# A nanobody against the ribonuclease P protein component

The target is the ribonuclease P protein component from Alicyclobacillaceae: MQSQHRLKDSRDFRRVFRKGKSFASGRLVLYYCDNRVARVRVGFSISRKVGKAVVRNRLKRLLRAIFQRWLDELGDQPLDIVVVCRANAADADFHDLEREVERLLKKAKLLPQEAGDERP

Starting nanobody, numbered sequentially along the chain: DVQLVESGGGLVQAGGSLRLSCAASGFTLSDGRLYWGRQAPGKGREWVSFIEWSDGATAYASSVKGRFTISRDNAKNTLYLQMNNLKPEDTALYYCAKVVYDDDGRHISWGQGTQVTVSS

Predicted structure:
Amino acid sequence: MQSQHRLKDSRDFRRVFRKGKSFASGRLVLYYCDNRVARVRVGFSISRKVGKAVVRNRLKRLLRAIFQRWLDELGDQPLDIVVVCRANAADADFHDLEREVERLLKKAKLLPQEAGDERP
Amino acid sequence: DVQLVESGGGLVQAGGSLRLSCAASGFTLSDGRLYWGRQAPGKGREWVSFIEWSDGATAYASSVKGRFTISRDNAKNTLYLQMNNLKPEDTALYYCAKVVYDDDGRHISWGQGTQVTVSS
Repeated sequence: MQSQHRLKDSRDFRRVFRKGKSFASGRLVLYYCDNRVARVRVGFSISRKVGKAVVRNRLKRLLRAIFQRWLDELGDQPLDIVVVCRANAADADFHDLEREVERLLKKAKLLPQEAGDERP
Repeated sequence: DVQLVESGGGLVQAGGSLRLSCAASGFTLSDGRLYWGRQAPGKGREWVSFIEWSDGATAYASSVKGRFTISRDNAKNTLYLQMNNLKPEDTALYYCAKVVYDDDGRHISWGQGTQVTVSS
């Protein structure tokens, strides 16, 4: 996932947690909030309670690969997204996480689709 | 019902200027963000600029930064886009949109749009 689409600054993570809206799934919580830059940015929050470093790094790699596939559909929206792993994410595989990410993005209505609020 | 009505489009020569207006009705802006977006023939929609209604903070897409200026008139519930140094690639249907995040996710209300055509 390209650097320009990564949320890196701790102040930005705190802002998204403080001001953002959220939805939860079985393994993930998705926070999202407007930003003031020209692009979507995605960050991941995986605490030590989820697992040791090898587990956390694996989950981060999986989530980056999943969001890389969604970047085109998220577009150039000025939107910050933070994905928090819950403890039961430690055993998740790619397909588990992919389904939950898709469900959360749709529930939050972050994907452009043919909905009543969208133009043709 | 939210209604957004754009005006001020037209045909202009490259290097020229236009000022677009978006009259908003059917709601009171207290917290939120208004956008200018555009759609060129055969291309997808892109955001152009936005303004935070509460504090007036603005942002611009890189393709228009320094040439376009977004502004608002709270008393008239009206959004403006001053477009200077217009280029043929600025030719598009320009529309305004209101974006709100709530407990049901992200909601977008779009205007009908106003055509801007820049000849070389």

All structures and outcomes here are computed predictions, and none has been tested by experiment.

## The binder's CDR2 and CDR3 loops

Against the starting design, which is the first running best, E52D/R106Q is predicted to give a poorer binder. It shortens an acidic side chain in CDR2 and removes a positive charge from CDR3. Neither design docks reliably, so contacts cannot explain the loss.

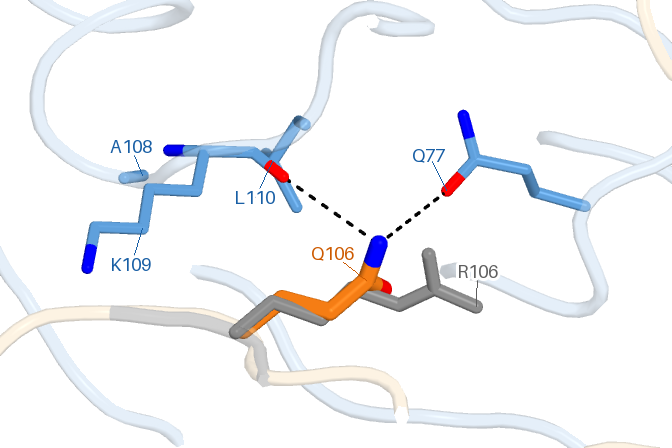
R106Q near target Gln77, Ala108, Lys109 and Leu110, with the old side chain in gray, the new in orange and target residues in blue. Each close-up shows one of several predicted models, with close polar atoms joined by dashes; the text counts only contacts that most of the models share.

D104G/H107E leaves predicted binding about on par with the running best. The new Gly104 backbone hydrogen-bonds to target Lys109, while Glu107 lies against that lysine and forms a salt bridge with it. The charges match, but there is no clear gain and the mutations are not kept.

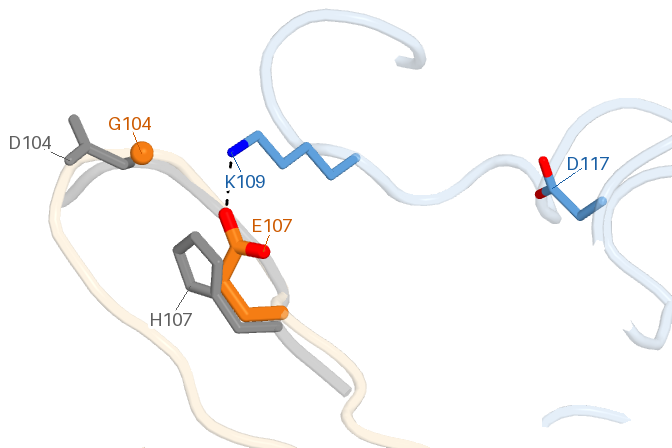
D104G/H107E with target Lys109 and Asp117.

In the F50E/R106Q mutant, the modelled interaction with the target weakens. An aromatic ring in CDR2 becomes an acid, and CDR3 again loses its arginine. The shared R106Q may contribute to both losses, but it is never tried alone.

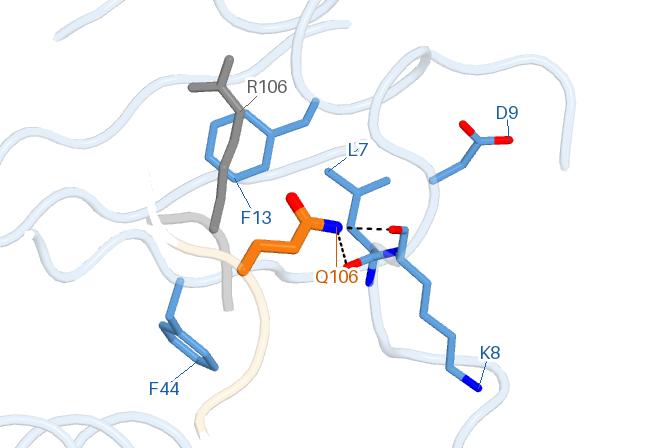
R106Q near target Leu7, Lys8, Asp9 and Phe13, with the old binder overlaid on the new pose.

The computed outcome of D104E/R106V for target engagement is a loss. One CDR3 acid grows longer, and Arg106 becomes a short hydrophobic residue. No dependable binding mode emerges, though the result again fits a useful role for the arginine.

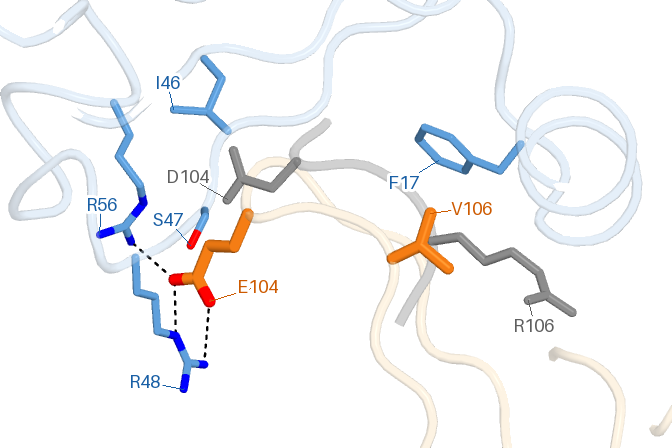
D104E/R106V near target Phe17, Ile46, Arg48 and Arg56, with the old binder overlaid on the new pose.

Predicted binding deteriorates after D102M/G105Y. CDR3 trades a charge and a flexible glycine for larger, more hydrophobic side chains. This may restrict the loop, but its placement is too uncertain to tell.

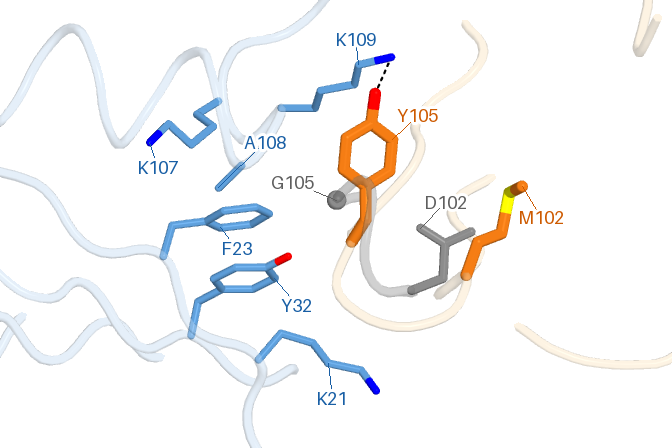
D102M/G105Y with target Lys21, Phe23, Tyr32 and Lys109.

## CDR1 and its neighbouring loops

According to the prediction, the R33Y/I108N mutant binds worse than the running best. An aromatic ring replaces the CDR1 arginine, and a hydrophobic CDR3 residue turns polar. There are no reliable contacts to show which matters.

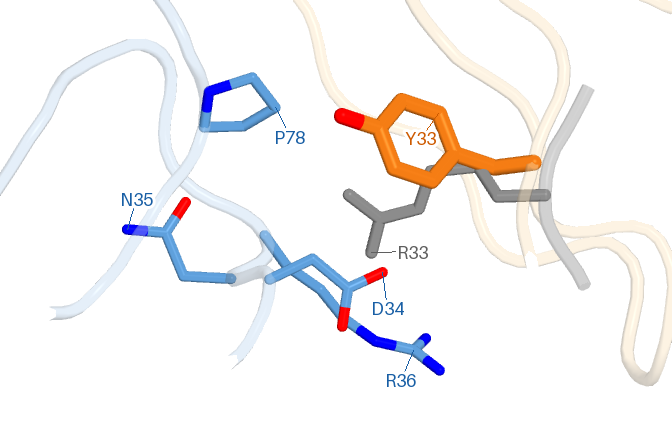
R33Y with target Asp34, Asn35, Arg36 and Pro78.

Against the running best, R33G/D104E is expected to give a poorer binder. It strips the side chain from binder position 33 and lengthens the acid at 104. Losing Arg33 is common to this mutant and the previous one, but the cause remains unresolved.

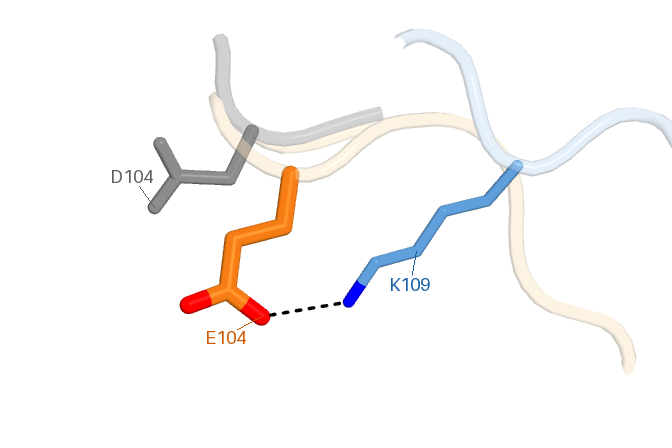
D104E with target Lys109.

F50M/D55E makes the binder inferior to the running best in modelled binding. Both CDR2 mutations keep the general chemistry, hydrophobic at 50 and acidic at 55, while adding flexibility. Shape may matter here, although the model settles on no pose that could confirm it.

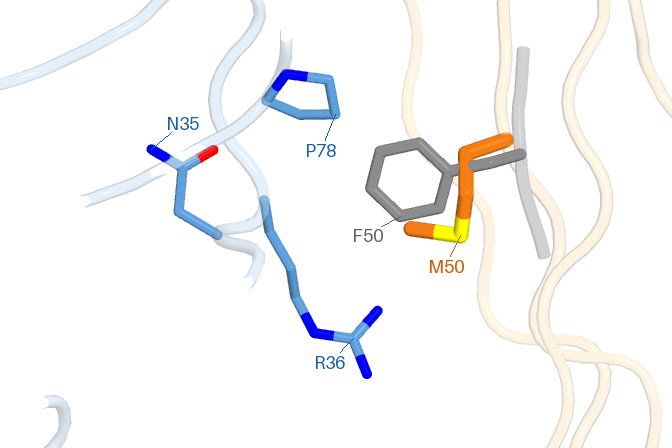
F50M with target Asn35, Arg36 and Pro78.

In the A57Y/D104G mutant, the predicted interaction is greatly strengthened. The binder now adopts a defined pose. Its Tyr57 rests against target Arg36 and hydrogen-bonds to that residue's backbone, offering a ring and a hydroxyl that alanine lacks. Binder Gly104 only grazes target Phe23, Lys107 and Lys109, so any benefit there may come from small size or backbone freedom. D104G brings no gain alongside H107E, but neither pairing isolates a mutation. Both A57Y and D104G are carried forward in the new running best.

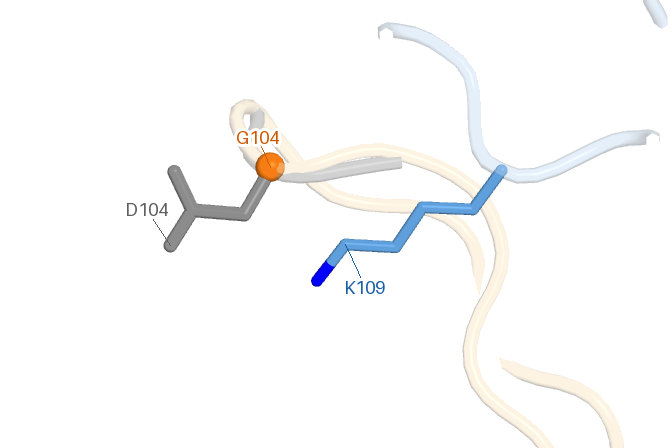
D104G with target Lys109.

## Around target Asp34, Arg36 and Pro78

The predicted outcome of Y35K/D55I for target engagement is a large loss. In the running best, binder Tyr35 lies against target Pro78 and Pro120, and binder Asp55 forms a salt bridge with target Arg36. The mutant no longer docks reliably. Lysine is probably a poor substitute for a ring against prolines, and isoleucine cannot pair with a charge.

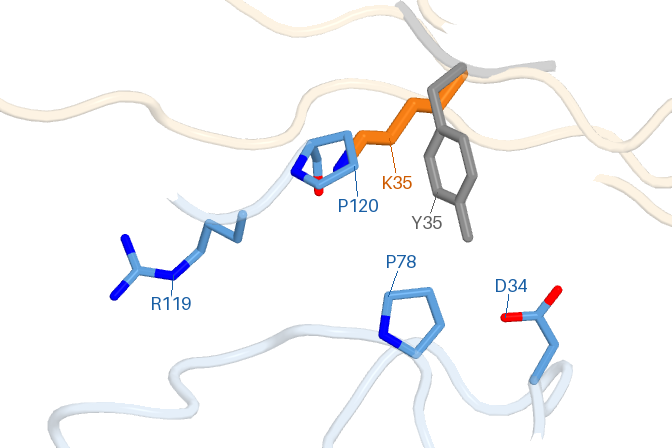
Y35K overlaid on the earlier design's pose, with target Asp34, Pro78, Arg119 and Pro120.

Modelled binding deteriorates sharply after D55G/Y57R. Both binder positions contact target Arg36 in the running best. Glycine removes the salt bridge, while arginine swaps the tyrosine ring for a charge that could repel Arg36. Either could explain why the pose becomes uncertain.

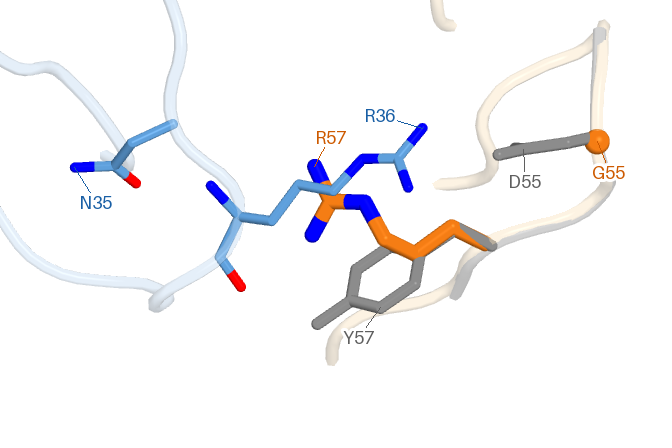
D55G/Y57R overlaid on the earlier design's pose, with target Asn35 and Arg36.

According to the prediction, the Y57T/Y101V mutant binds far worse than the running best. Before the change, binder Tyr57 holds target Arg36, and binder Tyr101 sits among target Lys21, Tyr32, Asp34 and Leu79, hydrogen-bonding to Asp34. The short, branched replacements probably cannot span the same distances, and no clear binding mode remains.

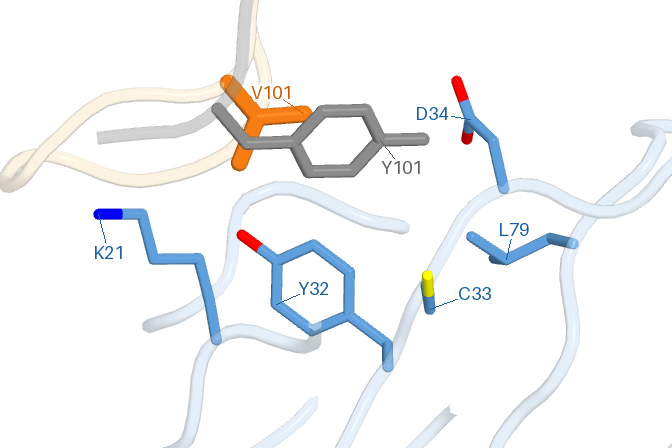
Y101V with target Lys21, Tyr32, Asp34 and Leu79.

Against the running best, R33E/D55E is predicted to give a much poorer binder. Binder Arg33 lies along target Asp34 and hydrogen-bonds to the Asn35 backbone, but it also sits near the like charge of Arg36. Reversing its charge might seem helpful, yet the defined pose is lost. Glu33 cannot donate that hydrogen bond and may repel Asp34, while the longer Glu55 may misalign the salt bridge to Arg36.

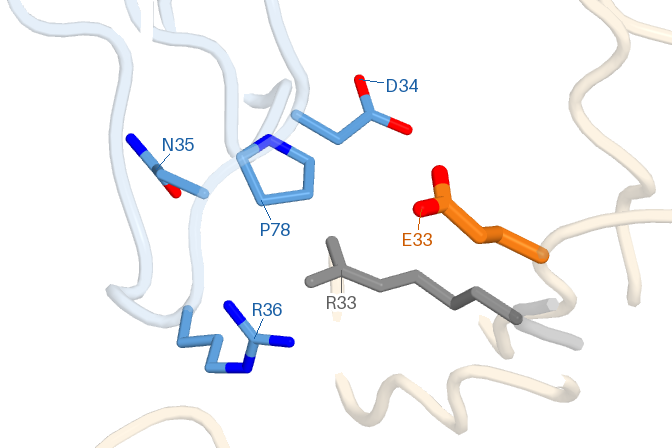
R33E with target Asp34, Asn35, Arg36 and Pro78.

## Around target Phe23, Tyr32 and Lys109

Y35I/G104A makes the binder far inferior to the running best in computed binding. Isoleucine keeps binder position 35 hydrophobic but removes the ring that meets target Pro78 and Pro120. Alanine adds a methyl group and stiffens CDR3 where it skims target Phe23. Either change might account for the unreliable docking.

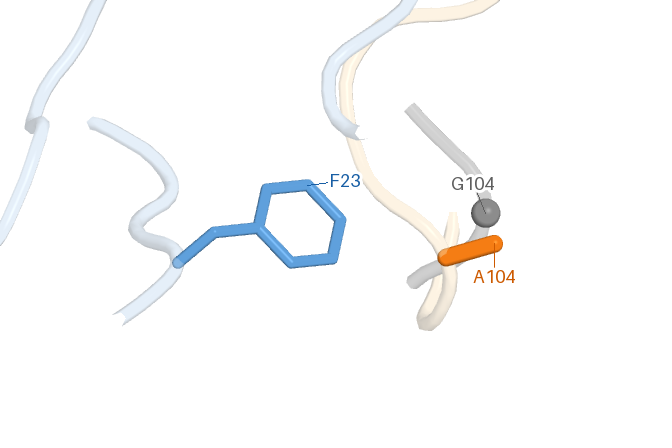
G104A with target Phe23.

In the V100E/Y101D mutant, the modelled interaction is strengthened. Binder position 100 makes no lasting target contact as either valine or glutamate. Asp101 still touches target Lys21 and Tyr32, gives up the tyrosine's packing with Asp34 and Leu79, and hydrogen-bonds to Tyr32 instead of Asp34. Nearby, the backbone of binder Arg106 gains a hydrogen bond to target Tyr32, while Arg106 loses its bond to target Gln77.

The new bonds to Tyr32 may outweigh the cost of placing Asp101 near the acidic Asp34, and extra negative charge may suit this basic target. Neither mutation is tested alone, and both are carried forward in the new running best.

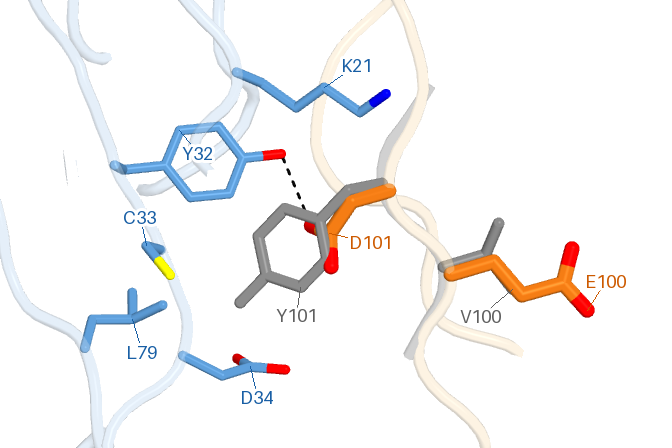
V100E/Y101D with target Lys21, Tyr32, Asp34 and Leu79.

The computed outcome of Y57W/G105Y for target engagement is a large loss. Binder Trp57 still leans on target Arg36 but lacks the tyrosine's hydrogen bond to its backbone. Binder Tyr105 presses against target Phe23 and Lys109, where glycine only brushes the surface. Binder Arg106 regains its bond to target Gln77, but Asp101 loses its packing with target Tyr32 and its closeness to Asp34, and His107 comes off target Lys109. The added bulk may be shifting CDR3.

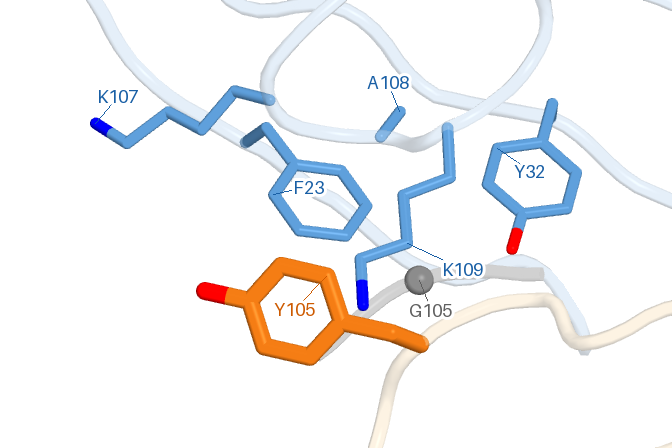
G105Y with target Phe23, Tyr32, Lys107, Ala108 and Lys109.

Predicted binding deteriorates after D55N/G104S. Binder Asn55 is similar in shape to aspartate but neutral, and the salt bridge to target Arg36 fades to a glancing contact. Ser104, like glycine, only skims target Phe23, Lys107 and Lys109. The contacts point to the lost charge, though serine may also restrict the loop.

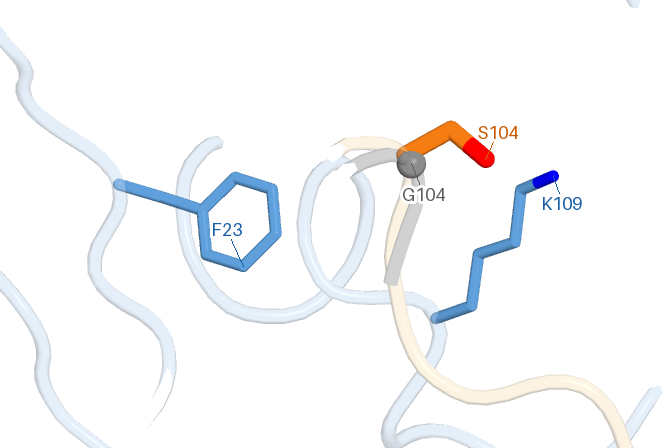
G104S with target Phe23 and Lys109.

According to the prediction, the R33Y/H107E mutant binds far worse than the running best. It replaces the arginine that meets target Asp34 and Asn35 and the histidine that rests on target Lys109, leaving no trustworthy pose. Glu107 can pair with Lys109 in the earlier D104G/H107E mutant, so losing Arg33 is a plausible cause, though not an isolated one.

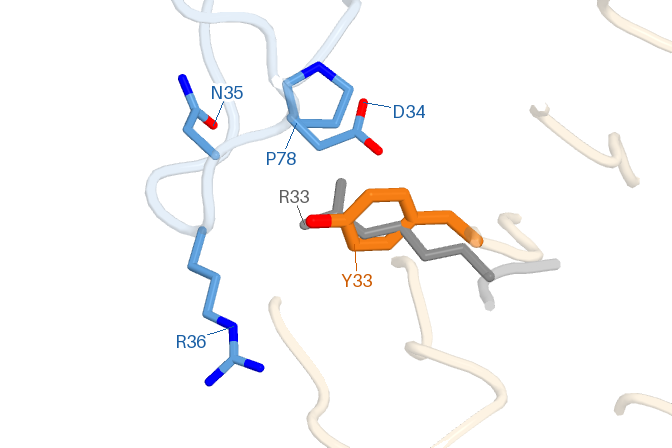
R33Y with target Asp34, Asn35, Arg36 and Pro78.

## The whole interface

The best design overall carries A57Y/V100E/Y101D/D104G and is predicted to bind far better than the start, with moderate confidence in its modelled interface: DVQLVESGGGLVQAGGSLRLSCAASGFTLSDGRLYWGRQAPGKGREWVSFIEWSDGYTAYASSVKGRFTISRDNAKNTLYLQMNNLKPEDTALYYCAKVEDDDGGRHISWGQGTQVTVSS

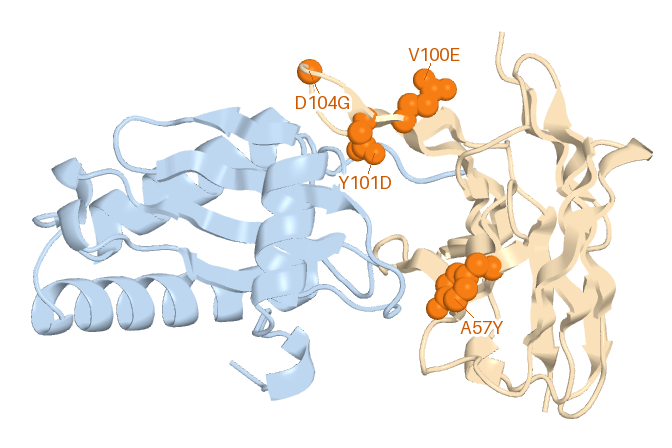
The final complex, with the target in pale blue, the binder in pale orange and side chains that differ from the start as orange spheres.

The predictions favor a binder that surrounds target Arg36 with acids, Glu52 and Asp55, and a tyrosine at 57 that both packs and hydrogen-bonds. Next to these, they favor arginine at 33 against target Asp34 and Asn35. Aromatic binder residues Tyr35, Trp47 and Phe50 cover target Pro78, with the framework Trp47 also hydrogen-bonding to the backbone of target Asp76.

In CDR3, the favored combination is Glu100 with Asp101, the latter bonding to target Tyr32, and glycines at 104 and 105. Binder Arg106 forms a salt bridge with target Asp34, lies against Leu110 and bonds through its backbone to Tyr32 and Ala108. Binder His107 rests on target Lys109.

The predictions argue against replacing Arg33 or Arg106, removing the ring at 35, neutralizing or lengthening Asp55, exchanging Tyr57, or enlarging Gly104 or Gly105. Because every mutant carries paired mutations, these preferences for single positions remain inferences.